Target, a polymerase nucleotidyl transferase domain-containing protein from Verrucomicrobiota: MQLKDHIPVAYARRLAHSIGRYLKDRYGATKVLLFGSLTLGAYNPDFSDIDVYFEGVREELVASAMADCRRNFGERDSMGRKRIDYVQAEHLAPEQRDRISKVGEEI

Starting antibody Fv: VH: QVQLLQSGAELVRPGSSVKISCKASGYTFTSYYIHWVKQRPGQGLEWIGQIYPSNGKTHYNGNFRDKATLTADKSSSTAYMHLSSLTSEDSAVYFCARVRSSFRSRSYWGQGTLVTVSA VL: DIQMTQSPASLSVSVGETVTITCRASENINNKVIWYQQKQGKSPQLLVYAALMLLDGVPSRFSGSGSGTQYSLKINSLQSEDFGSYYCQHLSKPPYTFGAGTKLEIK

Backbone model:
């Protein structure tokens, strides 16, 4: 799936919730957060990323989960720009996980 | 890896002009604004303007509208800044940058180009 | 144009101290603030985006805060590698002006 170049806030938020539901239901994610500029009010529809944090997907399934998410929800817009950033908690330093948890929204 | 590589230092006389290049690699050049920033020795950062290489659209800081002209060559993935009617006030390091604000999309800056305007 | 008033202009501090750098915008910029560190002779490097979000890999002793027109960068337990200059920049609307900078020097 390819995203549009202009991604309005409402669409970005609906897409993030769909990703969260999919990861939980299909891949057993125990926590999925939306974070970054969308949750802090600093989002620009023309160039900002949708930052999605996920936790609790079994490591052997992560590659499949990411491939499925990219296929079903996208990652890049029609200009080839990465617009969704899929961030696996288990690959982050603990202090970054804590920081994202403070500002993130459960989805 | 994303890289912005700028042309080398320039030593020029007052009243002349200079064209600084900024060659992009590691990403789709036409998809992101390139920003230009001035820094005089021992001083702060000053935003000059930006260009969108896909269509050449520009925005300038009003202080630079008659000083700087921004262009981009899509075929060579290179942005250019032309500085005209140089004076000693134009002696500075000039940076190009790709500025993004997201968790993993870092801002990437060129190494800077020193321009020295000397009689 | 939006003005960014940054203070202090300089600080002389010792390793282990905590410093706070502030930026005031001339109008509401809705958390569209980034903070840079610039070491002598180097290009600026991004530390914080959307006012509060540390980039991946930035030490946890750095934190951003603020909203509306008032924003701050805090460095807890300063390390020797933290000296240099710090700048805020807004990304609300062009021109994307910088604060005047804060030179952080080792006492």

The site combined a largely hydrophobic patch on the target (Phe35, Leu40, Val87, Leu92, Ile100) with a loop bearing Asp46, Phe47 and Asp49. The antibody's heavy chain (HC) reached both through CDR-H3, while its light chain (LC) lay over Leu40 and Ala42. Residues are numbered sequentially along each chain, and those without HC or LC are the target's. All structures and binding changes were computed, not measured. Each round was compared with the parent, the best design up to that point.

## Round 1: LC 49

LC Tyr49→Glu replaced a framework residue that grazed Phe35, Gly36, Ser37 and Asp51. Computed binding went down sharply, and the starting design remained the parent. No reliable pose emerged. A carboxylate placed near Asp51 would probably be repelled.

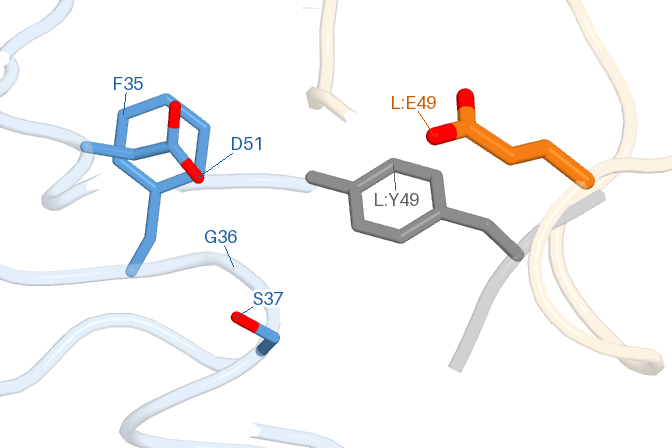
LC Tyr49→Glu beside Phe35, Gly36, Ser37 and Asp51, with the old side chain gray, the new one orange and target residues blue. Only one of the repeated predictions is pictured each time, with dashes for its possible hydrogen bonds; the text counts only contacts that most of the models share.

## Round 2: HC 52 and 101

In HC Tyr52→Asn + HC Ser101→Val, the CDR-H2 tyrosine had brushed Met79 and Arg81, and the CDR-H3 serine had no lasting contact. Predicted affinity rose, and both swaps were carried forward. HC Asn52 just reached Met79, and HC Val101 still had no steady partner. These contacts did not explain the gain, and neither swap could be credited alone.

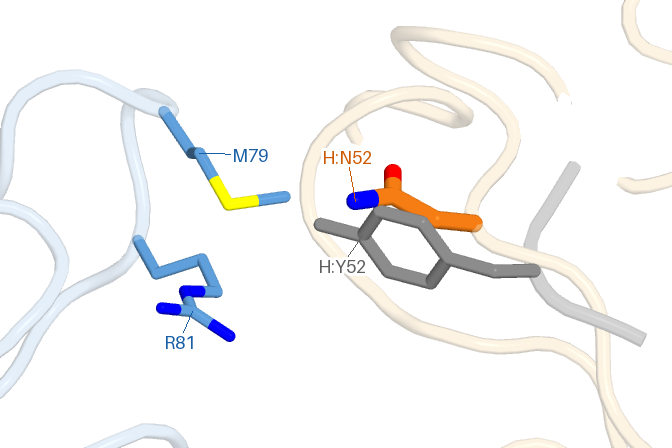
HC Tyr52→Asn near Met79 and Arg81.

## Round 3: HC 103

HC Phe103→Val shortened the CDR-H3 side chain that nestled among Phe35, Val87, Leu92, Gln96 and Ile100. The variant was far inferior by the score and was dropped. The model could not place it with confidence. Valine is also hydrophobic, but was probably too small to span the pocket.

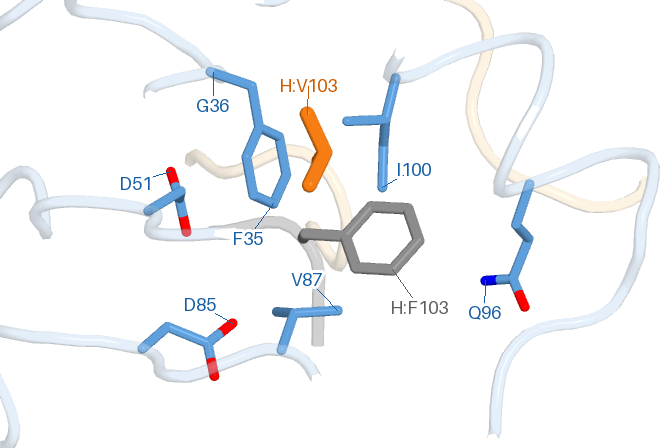
HC Phe103→Val among Phe35, Val87, Gln96 and Ile100.

## Round 4: HC 101 and LC 31

HC Val101→Leu + LC Asn31→Asp changed a residue with no steady contact and a CDR-L1 residue hydrogen-bonded to the Leu40 backbone. Predicted affinity fell steeply, so the parent stayed. The pose became uncertain. Aspartate lacks asparagine's side-chain hydrogen-bond donor, which may have mattered, though the bulkier leucine could also have been responsible.

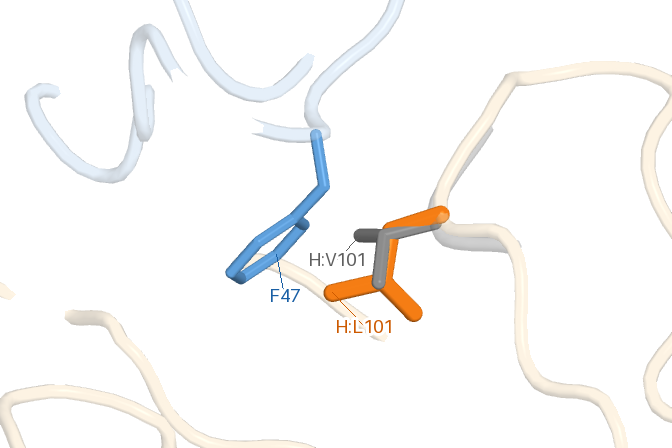
HC Val101→Leu near Phe47, with the variant laid onto the parent's pose.

## Round 5: HC 100 and LC 55

Before HC Arg100→Tyr + LC Leu55→Asn, the CDR-H3 arginine formed a salt bridge with Asp49, and the CDR-L2 leucine's backbone hydrogen-bonded to Gln96. Computed binding went down, and the pair was set aside. Neither new residue held a contact, and the pose shifted. HC Tyr33 gained packing on Phe47, but hydrogen bonds from HC Ser102 to Asp49 and LC Tyr49 to Asp51 disappeared. Losing the positive charge opposite Asp49 was a plausible cause, although it was not tested alone.

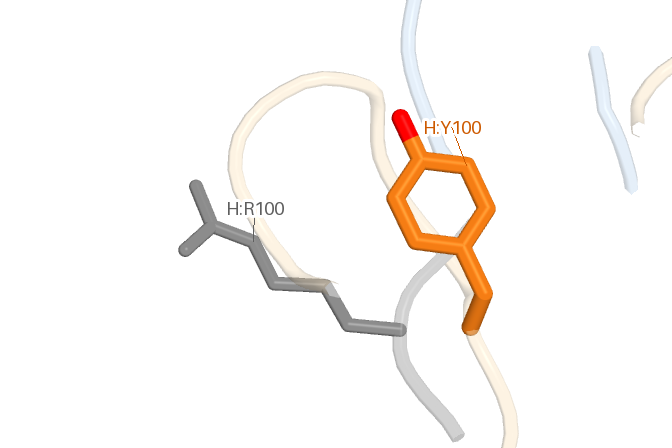
HC Arg100→Tyr, with the parent laid onto the new pose and no target residue close enough to draw.

## Round 6: LC 31 and 54

LC Asn31→Asp + LC Leu54→Ile again altered the partner of the Leu40 backbone, along with a CDR-L2 leucine resting on Arg99. The pair proved far inferior by the score and was not kept. No dependable pose was found. Sharing a swap with round 4 cast suspicion on the aspartate without proving it responsible.

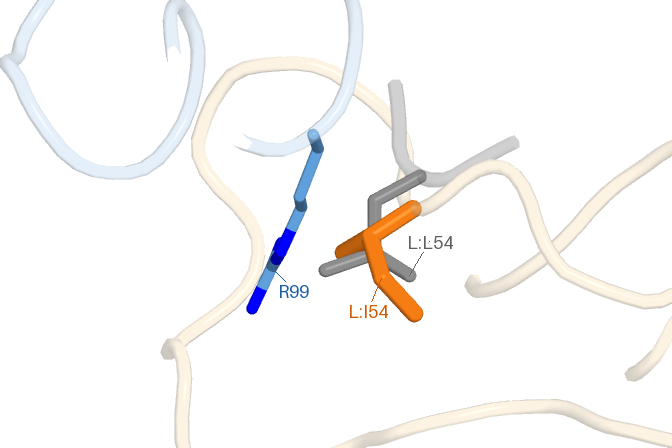
LC Leu54→Ile beside Arg99.

## Round 7: HC 103 and LC 96

HC Phe103→Thr + LC Tyr96→Lys replaced the ring in the hydrophobic pocket and a CDR-L3 tyrosine that had no steady contact. Predicted affinity fell a long way, leaving the parent in place. The model settled on no convincing complex. Threonine, like valine, probably left the pocket underfilled, though the lysine may have contributed.

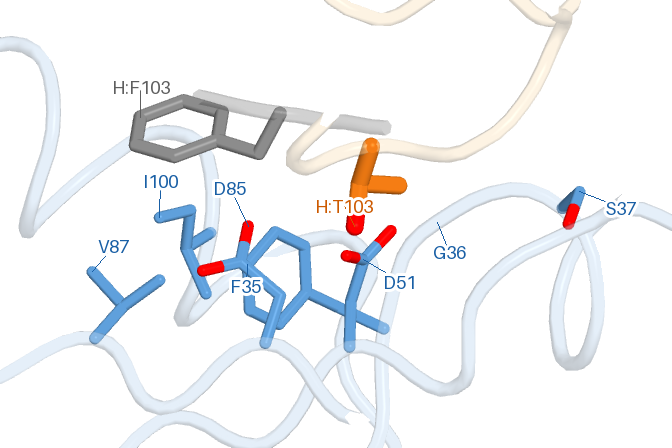
HC Phe103→Thr near Phe35, Val87 and Ile100, with the variant laid onto the parent's pose.

## Round 8: LC 32

LC Lys32→Ile changed a CDR-L1 residue that lay against Ala42. Computed binding went up substantially, and this design became the parent. The isoleucine still touched Ala42, while HC His35 and HC Val99 now packed on Phe47, and HC Tyr33 on Asp46. Some LC contacts with Ser37, Glu95 and Gln96 were lost. A compact nonpolar side chain probably suited the alanine better than a charged one, and may have let the antibody settle against the Phe47 loop.

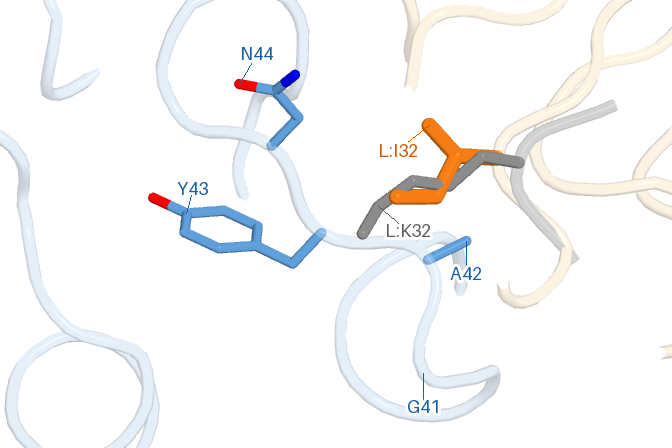
LC Lys32→Ile beside Gly41, Ala42, Tyr43 and Asn44.

## Round 9: HC 32 and LC 96

HC Tyr32→Met + LC Tyr96→Arg removed two rings. In the new parent, the first, in CDR-H1, packed against and hydrogen-bonded to Arg83, and the second rested on Phe47. Predicted affinity fell heavily, and both swaps were discarded. No trustworthy pose remained. Methionine lacks tyrosine's hydroxyl, and arginine brought charge to a nonpolar contact, so either could have hurt.

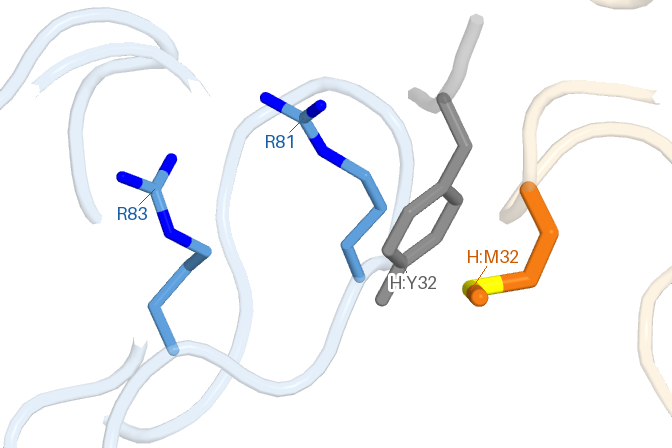
HC Tyr32→Met near Arg81 and Arg83.

## Round 10: HC 33 and LC 96

HC Tyr33→Met + LC Tyr96→Ile replaced a CDR-H1 tyrosine lying on Leu3 and Asp46, and the tyrosine on Phe47. By the score the result was greatly inferior, and the parent stood. Neither new side chain kept a steady contact. HC His35 and HC Val99 left Phe47, and HC Arg100 lost its hydrogen bond to the Pro45 backbone. Contacts gained by the LC at Ser37, Ala42 and Arg99 apparently could not offset the looser hold on this loop.

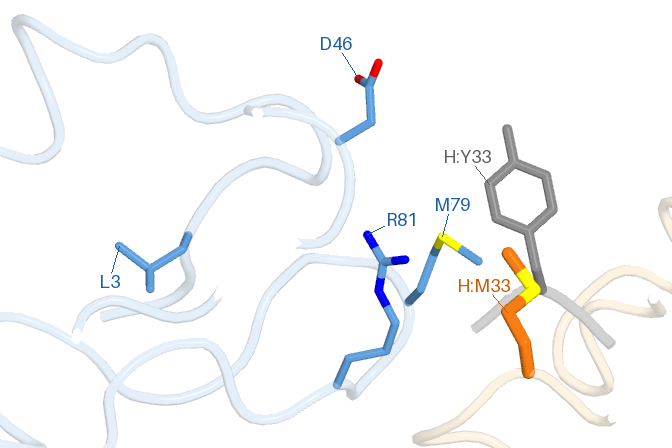
HC Tyr33→Met near Leu3, Asp46, Met79 and Arg81.

## Round 11: HC 32

HC Tyr32→Glu put an acid in place of the ring that packed against and hydrogen-bonded to Arg83. Computed binding went down markedly, and the swap was rejected. The complex could not be modelled confidently. Glutamate can pair with arginine, but here charge apparently did not substitute for the tyrosine's broad, flat surface.

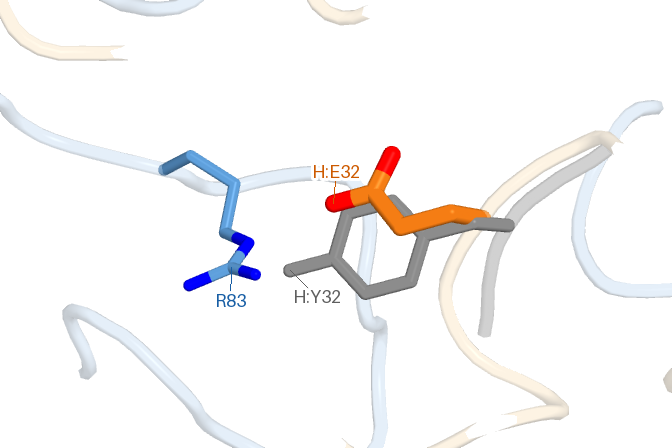
HC Tyr32→Glu near Arg83, with the variant laid onto the parent's pose.

## Round 12: LC 91

LC Leu91→Lys altered a CDR-L3 residue that packed on Phe47 and hydrogen-bonded through its backbone to Asn44. Predicted affinity fell sharply, and the leucine stayed. The lysine preserved both interactions, yet HC His35 and HC Val99 lost Phe47, and HC Tyr33 lost Asp46, while contacts appeared at Ser37, Ala42 and Gly80. A charge beside Phe47 may have unsettled the packing around that ring.

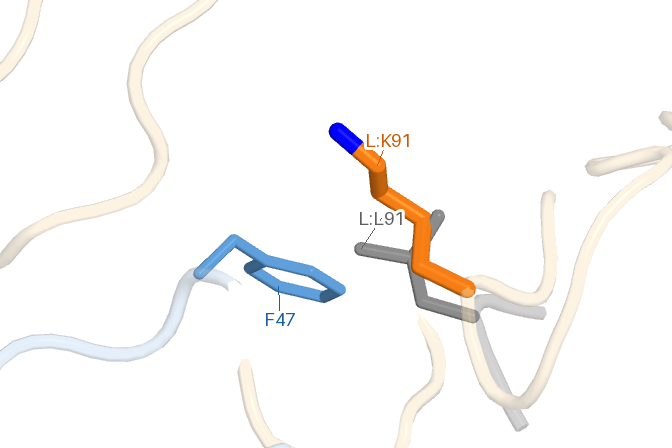
LC Leu91→Lys beside Phe47.

## Round 13: HC 32 and 104

HC Tyr32→Asp + HC Arg104→Asn changed the partner of Arg83 and a CDR-H3 arginine that formed a salt bridge with Asp85 and hydrogen-bonded to the Tyr86 backbone. The variant was much inferior by the score and went no further. HC Asp32 only skimmed Met79 and Arg81. HC Asn104 retained hydrogen bonds to Asp85 and Tyr86, but not the salt bridge, and CDR-H3 lost bonds to the Pro45 and Asp49 backbones. Given round 11, removing the tyrosine may have been enough to explain the drop.

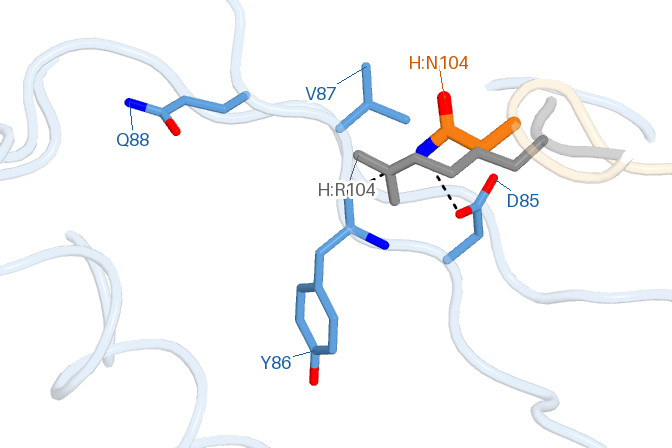
HC Arg104→Asn beside Asp85, Tyr86, Val87 and Gln88.

## Round 14: LC 52

LC Leu52→Pro replaced a CDR-L2 side chain that leaned on Leu40. Computed binding went far down, and the parent was retained. The pose was no longer well defined. Proline probably both shortened the hydrophobic contact and strained the loop's backbone.

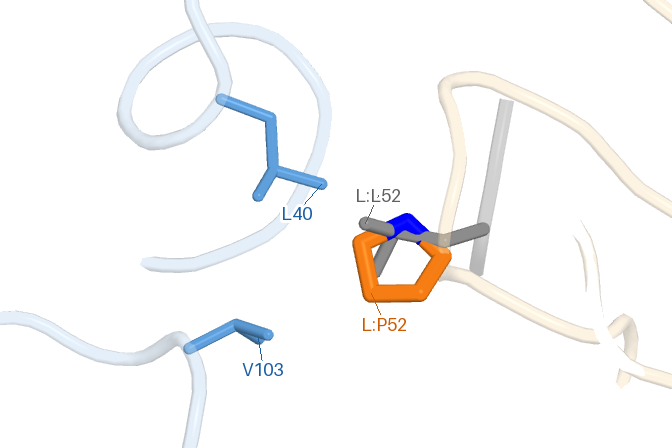
LC Leu52→Pro near Leu40 and Val103.

## Round 15: HC 33 and LC 96

HC Tyr33→Lys + LC Tyr96→Pro revisited the tyrosine on Leu3 and Asp46 and the one on Phe47. Predicted affinity rose, and both swaps were adopted. HC Lys33 formed a salt bridge with Asp46, and LC Pro96 packed on Phe47. Unlike the methionine and isoleucine of round 10, both residues stayed engaged with the loop. That probably explained the gain, though their shares could not be separated.

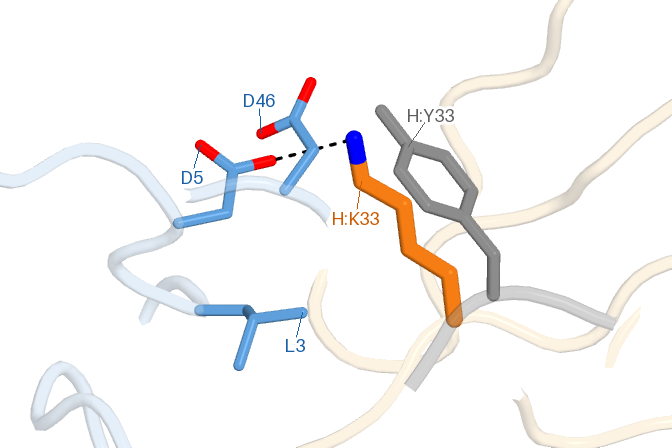
HC Tyr33→Lys near Leu3, Asp5 and Asp46.

## What the predictions favored

The best design carried HC Tyr33→Lys + HC Tyr52→Asn + HC Ser101→Val + LC Lys32→Ile + LC Tyr96→Pro. It was far superior to the start by the score, with a confidently predicted interface.

Final sequence: VH: QVQLLQSGAELVRPGSSVKISCKASGYTFTSYKIHWVKQRPGQGLEWIGQINPSNGKTHYNGNFRDKATLTADKSSSTAYMHLSSLTSEDSAVYFCARVRVSFRSRSYWGQGTLVTVSA VL: DIQMTQSPASLSVSVGETVTITCRASENINNIVIWYQQKQGKSPQLLVYAALMLLDGVPSRFSGSGSGTQYSLKINSLQSEDFGSYYCQHLSKPPPTFGAGTKLEIK

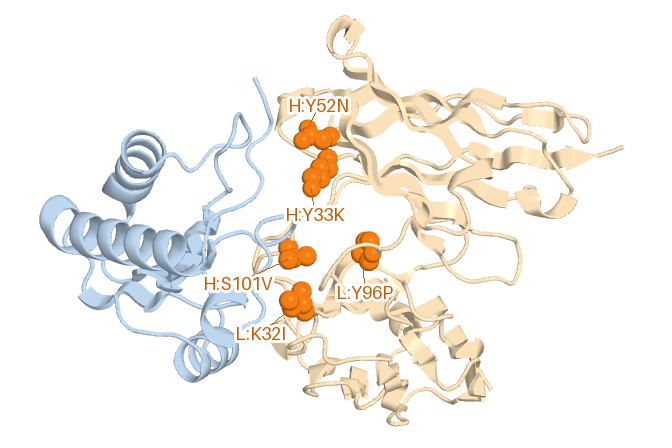
The whole final complex, with the target pale blue, the antibody pale orange and the side chains that differ from the start as orange spheres.

The predictions favored a large aromatic side chain at HC 103 to fill the pocket formed by Phe35, Val87, Leu92 and Ile100. They favored nonpolar packing from LC Ile32 on Ala42, LC Leu52 on Leu40, and LC Leu91 and LC Pro96 on Phe47, which HC His35 and HC Val101 also touched. Positive charge appeared to suit positions facing acids, with HC Lys33 at Asp46 and HC Arg100 at Asp49, although neither was tested alone.

Tyrosine was best left at HC 32 and LC 49, where acids fared badly, and LC Asn31→Asp appeared only in losing pairs. The predictions also argued against a smaller side chain at HC 103, proline at LC 52, and positive charge at the LC positions beside Phe47.